# Substitutions in a minibinder against ABRACL

The target was the Costars family protein ABRACL.

Target sequence: MNVDHEVKLLVEEIHRLGTRAGDGKLSVKFGVLFADDKCANLFEALVGTLKAAKRRKVVDYQGELLLQGVHDNVDIILLQD

Starting minibinder sequence: NKLSEKEILEIMDELLEKIAKIKEENGIKTAKEFRKLLKMPIVRSLVESVVSIYELEEYRELLAKYFSEEKLELIREIVEAYENQ

A model of the two together, with the target as the first chain:
Amino acid sequence: MNVDHEVKLLVEEIHRLGTRAGDGKLSVKFGVLFADDKCANLFEALVGTLKAAKRRKVVDYQGELLLQGVHDNVDIILLQD
Amino acid sequence: NKLSEKEILEIMDELLEKIAKIKEENGIKTAKEFRKLLKMPIVRSLVESVVSIYELEEYRELLAKYFSEEKLELIREIVEAYENQ
Repeated sequence: MNVDHEVKLLVEEIHRLGTRAGDGKLSVKFGVLFADDKCANLFEALVGTLKAAKRRKVVDYQGELLLQGVHDNVDIILLQD
Repeated sequence: NKLSEKEILEIMDELLEKIAKIKEENGIKTAKEFRKLLKMPIVRSLVESVVSIYELEEYRELLAKYFSEEKLELIREIVEAYENQ
């Protein structure tokens, strides 16, 4: 599965799992994406897909590292539908 | 948000210990055998965390300073397996 396709799937899952903030943008905790059974089956390397999406300005999140169990509360913010 | 050097070393130690335990439990001795384990989601998660730390130059330098050659060889094996899937 290629990165372009995985980023598209990531956007769809953020729409499914996310909540809207006061500014209207969807966001979801990293830990919520990681723990989700559908995401576990869809993404071969979720953190890699998130990094690619951030480089493409599709999502944003703070920091350079997303470590499971450590950064579960980091918000993944959708920038582009 | 940024982890201290001590925290990075401790997290990496824990990740490597978990991966080494899984390799031992499954009789894994080669990089080829290890790549087969990457099909397991929990193994991929651990490996992805190792790679995420190691790909940052400042952490590579930190690890090279404090980790034994045995640990550094394990990290390189993990990174090679991840990059070749």

All structures and outcomes described here were predicted by computation, and none was measured.

## 1. E55K

The substitution E55K, in binder helix 3, ranked worse than the starting design, which remained the incumbent. It reversed a negative charge, but neither design could be placed reliably on the target, so no contact explained the loss.

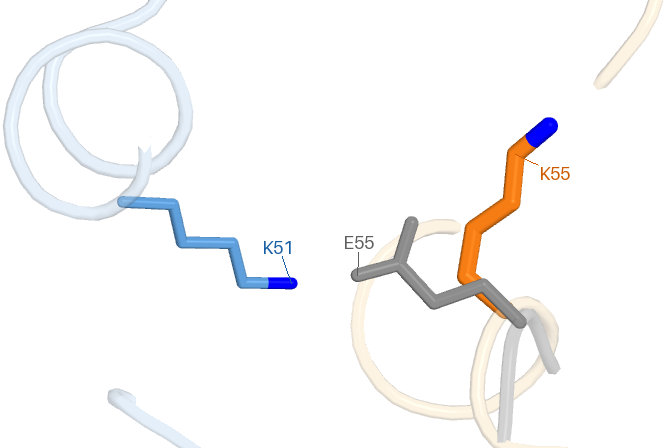
E55K near target K51, with the old side chain in gray, the new one in orange and the target in blue. The close-ups each come from a single predicted structure, whose polar contacts are dashed; the text goes by what most predictions agree on, which may be fewer bonds.

## 2. E48W and L56R

Together, E48W in helix 3 and L56R in the following loop were disfavored by the calculation. An acid became a bulky aromatic residue, and a hydrophobic side chain became a cation. The binding mode stayed uncertain, and neither change could be blamed individually.

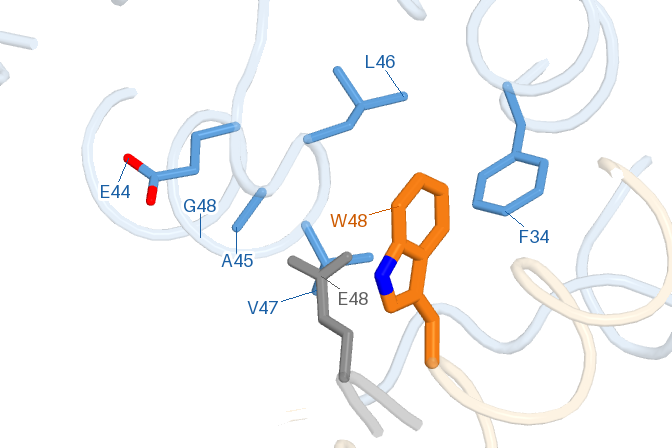
E48W with target F34 and the stretch from E44 to G48.

## 3. E5K and A81V

Pairing E5K in helix 1 with A81V in helix 5 left the ranking essentially unchanged, and neither was kept. The charge reversal and the added hydrophobic bulk produced no well-defined complex.

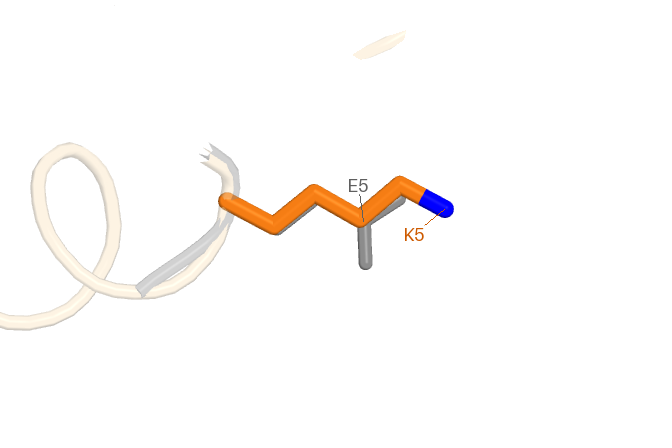
E5K, with no target residue near enough to be drawn.

## 4. S52D and I53S

The predicted effect of S52D with I53S was negative. This step added a charge to helix 3 and removed the large hydrophobic side chain beside it. A loss of nonpolar surface may have mattered, but no dependable interface was available to confirm this.

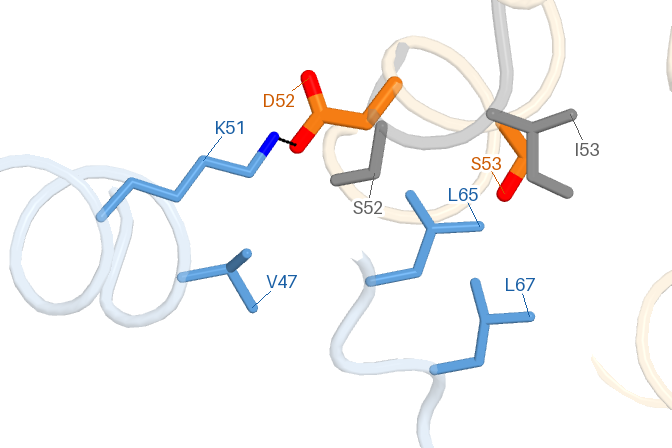
S52D and I53S with target V47, K51, L65 and L67.

## 5. I11L

I11L, in helix 1, was predicted to destabilize the complex. Leucine preserved size and hydrophobicity while moving the branch point of the side chain. Shape may therefore have mattered here, although the binder's placement was unresolved before and after.

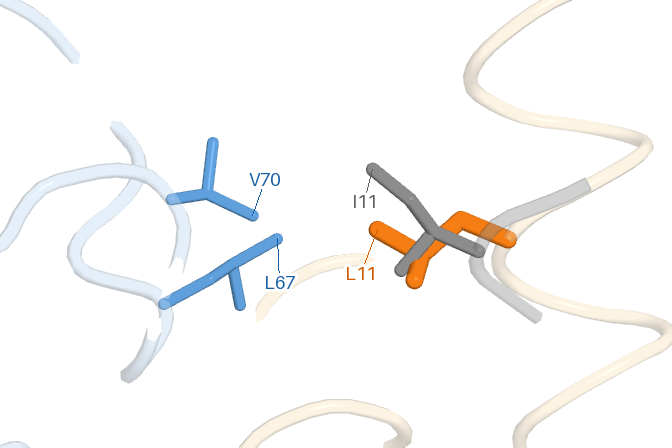
I11L near target L67 and V70.

## 6. Q85Y

At the binder's C terminus, Q85Y ranked about level with the incumbent and was not carried forward. The tyrosine offered an aromatic ring and a hydroxyl but formed no persistent contact with the target, consistent with the neutral result.

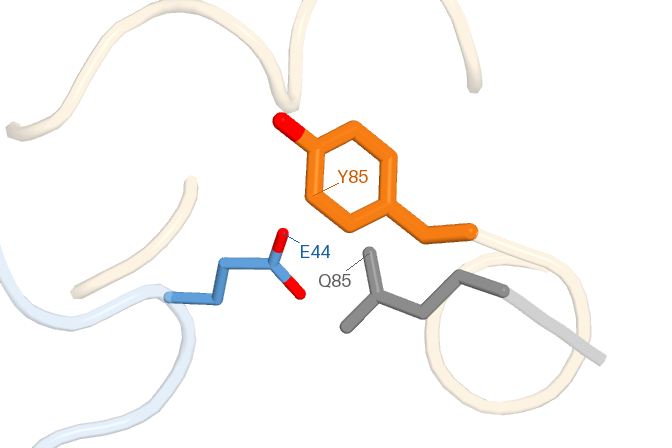
Q85Y near target E44.

## 7. E48M and I53Y

The calculation disfavored E48M combined with I53Y. Helix 3 lost a carboxylate and exchanged an aliphatic side chain for a larger aromatic one, without settling on the target. As in step 2, a second substitution obscured the cost of replacing binder E48.

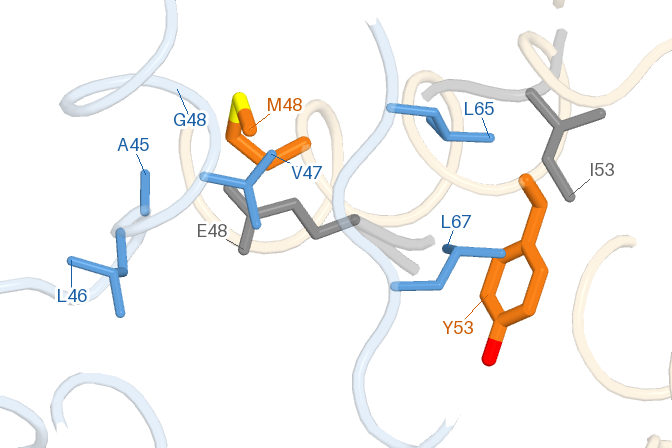
E48M and I53Y with target A45 to G48, L65 and L67.

## 8. I8L and S52L

A design carrying I8L in helix 1 and S52L in helix 3 ranked worse. The first change was conservative, while the second replaced a small polar side chain with a larger hydrophobic one. There were no trustworthy contacts to distinguish their effects.

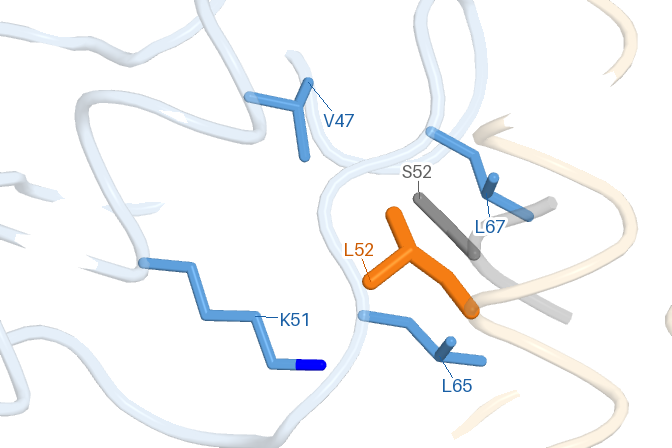
S52L with target V47, K51, L65 and L67.

## 9. S52M and L56K

S52M and L56K were jointly predicted to destabilize the complex. Methionine brought more flexible bulk to binder position 52, and lysine put a positive charge in the loop. The docking remained ambiguous, leaving the cause open.

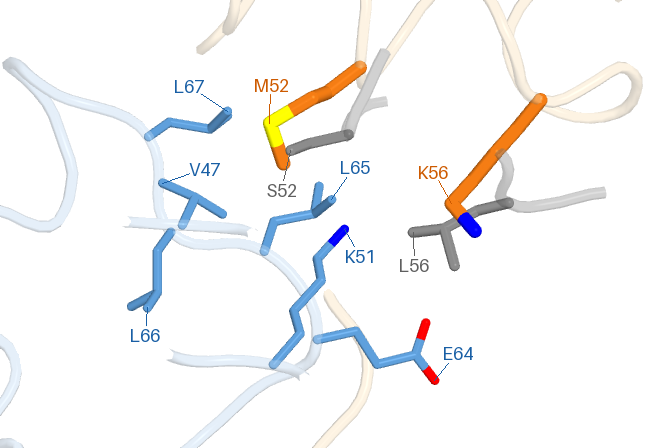
S52M and L56K with target V47, K51 and E64 to L67.

## 10. S52T

On its own, S52T had a negative predicted effect. Threonine kept the hydroxyl and added only a methyl group. Every replacement of binder S52 had been larger and had appeared in a disfavored design, suggesting limited room, although no reliable geometry supported that inference.

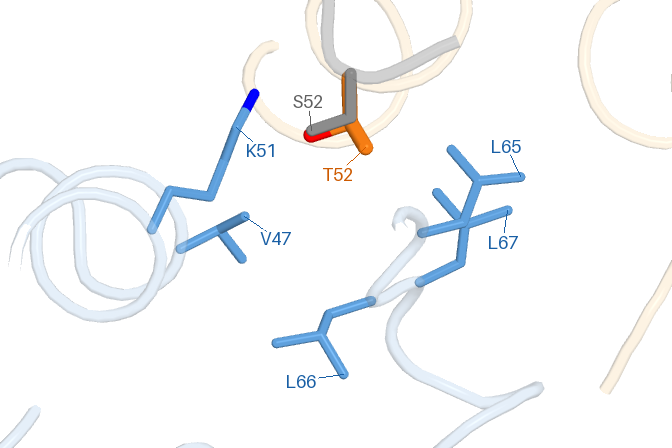
S52T with target V47, K51 and L65 to L67.

## 11. S49D and L56D

S49D with L56D ranked worse, so the starting design was still the incumbent. The pair added carboxylates to helix 3 and the adjoining loop. Such groups are costly to bury without a partner, but the binding mode was too uncertain to show whether that applied.

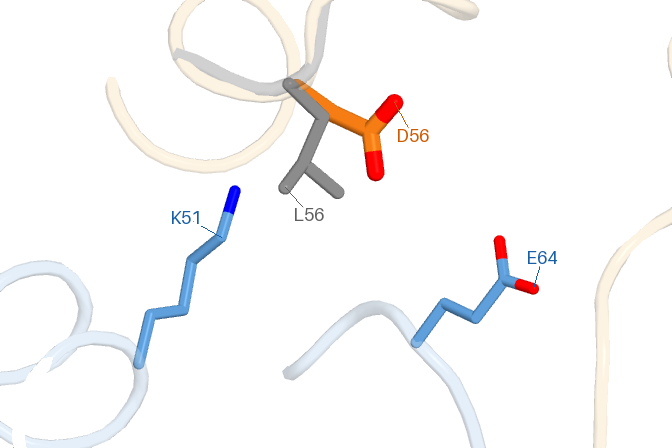
L56D near target K51 and E64, with the old binder superimposed on the new pose.

## 12. S49N and Q85H

S49N in helix 3 with Q85H at the C terminus ranked far better, and this design became the incumbent. Where its predecessor had no settled position, it formed a defined interface. Binder N49 lay against target L67 and Q68 and hydrogen-bonded to the backbone of Q68. Binder H85 hydrogen-bonded to the backbone of target E44.

The new side chains thus engaged two separate target loops, which plausibly fixed the binder's orientation. Loops often leave backbone groups free to pair with a polar side chain of suitable reach. Asparagine extends farther than serine and, unlike the aspartate of step 11, is neutral and can donate hydrogen bonds. Histidine may have offered a geometry that glutamine and tyrosine did not. Neither substitution was tested alone, so the gain belonged to the pair.

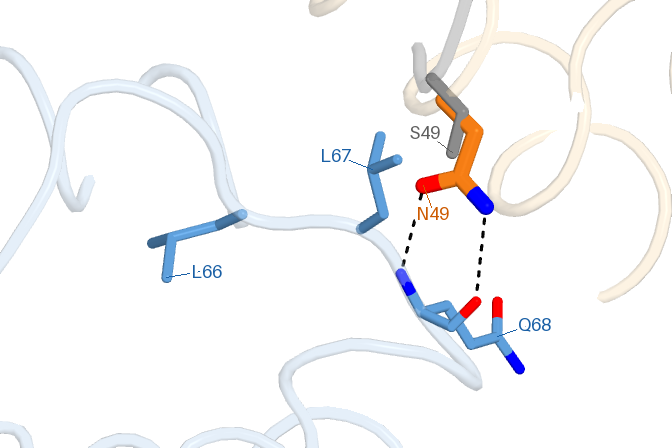
S49N with target L66, L67 and Q68.

## 13. S45G

S45G, in helix 3, was predicted to stabilize the complex and was retained. Binder S45 had hydrogen-bonded to target Q68, whereas glycine only grazed it. The contacts alone did not explain the gain, particularly as glycine usually weakens a helix. Removing the side chain may have let target Q68 sit better against its other partners, binder E48 and N49.

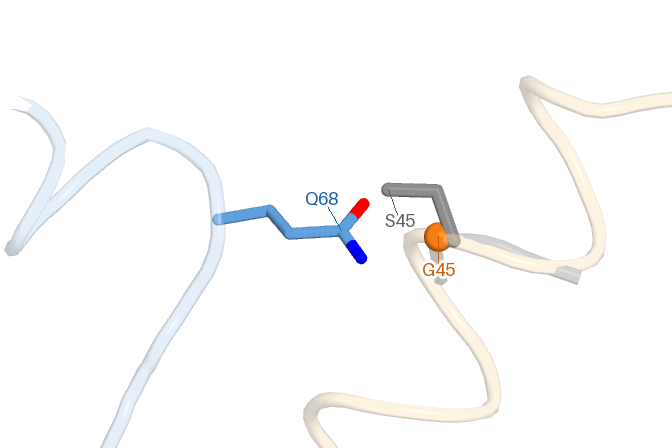
S45G beside target Q68.

## 14. L56T

The loop substitution L56T was disfavored, and the incumbent stood. Binder L56 had rested against target E64, while the shorter threonine merely brushed target L65. Packing between binder I53 and target L65 was also lost.

Leucine's nonpolar bulk may have supported this edge of the interface. That reading also fitted the poorer designs with arginine, lysine or aspartate here, although each of those carried a second substitution.

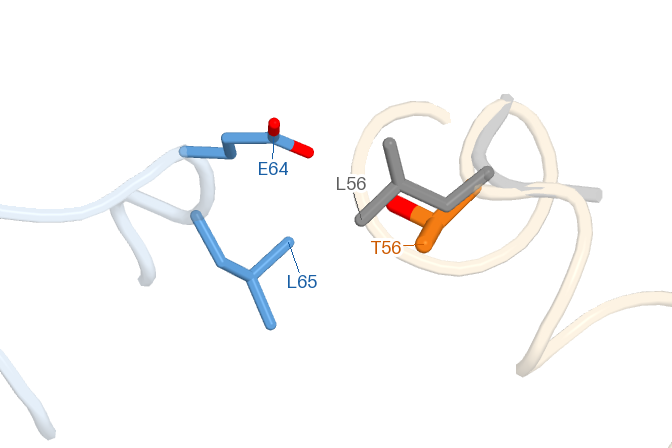
L56T with target E64 and L65.

## 15. E48Q

E48Q, in helix 3, had a negative predicted effect and was discarded. Binder E48 had packed against target A45 and hydrogen-bonded to target Q68 and the backbone of target L46. Glutamine kept none of these interactions and instead lay against target V47. Farther along the helix, binder P41 and R44 lost their packing against target A40 and E44, respectively.

Because the two side chains are nearly equal in size, the result pointed to the carboxylate. It accepts hydrogen bonds through both oxygens and is well suited to the exposed backbone NH groups at the start of a helix, where target L46 sat. This inference was also consistent with the disfavored designs containing E48W and E48M.

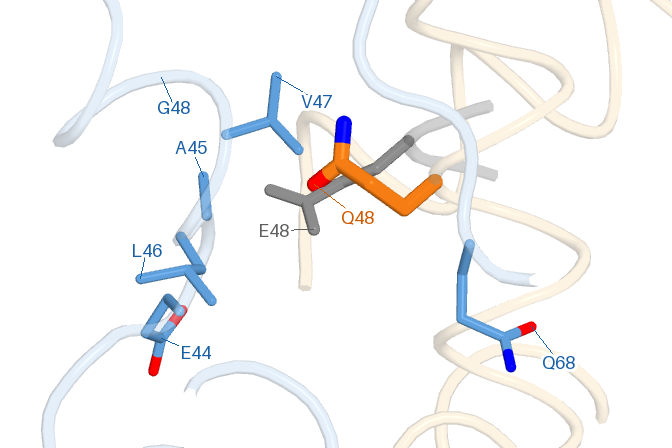
E48Q with target E44 to G48 and Q68.

## 16. Y82F

The calculation favored Y82F, in helix 5, and it joined the incumbent. Both aromatic rings packed against target A45, so no new contact accounted for the improvement. The ring apparently sufficed to cover the alanine methyl group, and removing the hydroxyl may have lowered the cost of burying it.

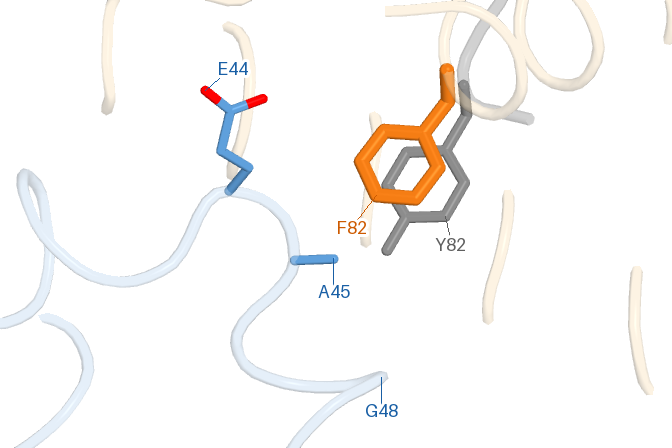
Y82F with target E44, A45 and G48.

## The resulting design

The best design carried S45G, S49N, Y82F and Q85H. It ranked far better than the starting design and had a confidently predicted interface.

Final sequence: NKLSEKEILEIMDELLEKIAKIKEENGIKTAKEFRKLLKMPIVRGLVENVVSIYELEEYRELLAKYFSEEKLELIREIVEAFENH

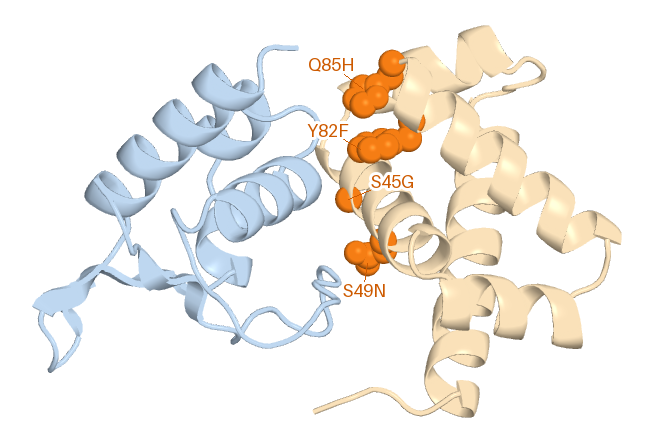
The whole final complex, with the target in pale blue, the binder in pale orange and the side chains that differ from the start as orange spheres.

## What the predictions favored

The predictions favored a binder helix that bridged two target segments, A40 to K51 and E64 to Q68, with hydrogen bonds to the backbone of each. Binder position 48 called for glutamate, which in the final model bonded to target Q68 and the backbone of target L46 and V47. Asparagine at 49 and histidine at 85, favored as a pair, reached the backbone of target Q68 and E44.

Nonpolar packing surrounded these bonds. Binder I11 and I53 covered target L67, I53 also met target L65, and phenylalanine was preferred to tyrosine at binder position 82, over target A45. At one end of helix 3, binder P41 packed against target A40, while binder R44 bonded to the backbone of A40 and lay along target E44. At the other end, binder E55 formed a salt bridge with target K51, which probably explained the cost of E55K.

Glycine was preferred to serine at binder position 45, despite the lost hydrogen bond. Binder S52 and L56 were best left unchanged, although neither was among the final model's principal contacts. The changes to avoid, on these predictions, were removing the carboxylate at 48, reversing the charge at 55, enlarging 52, making 56 polar and shifting the branch point at 11.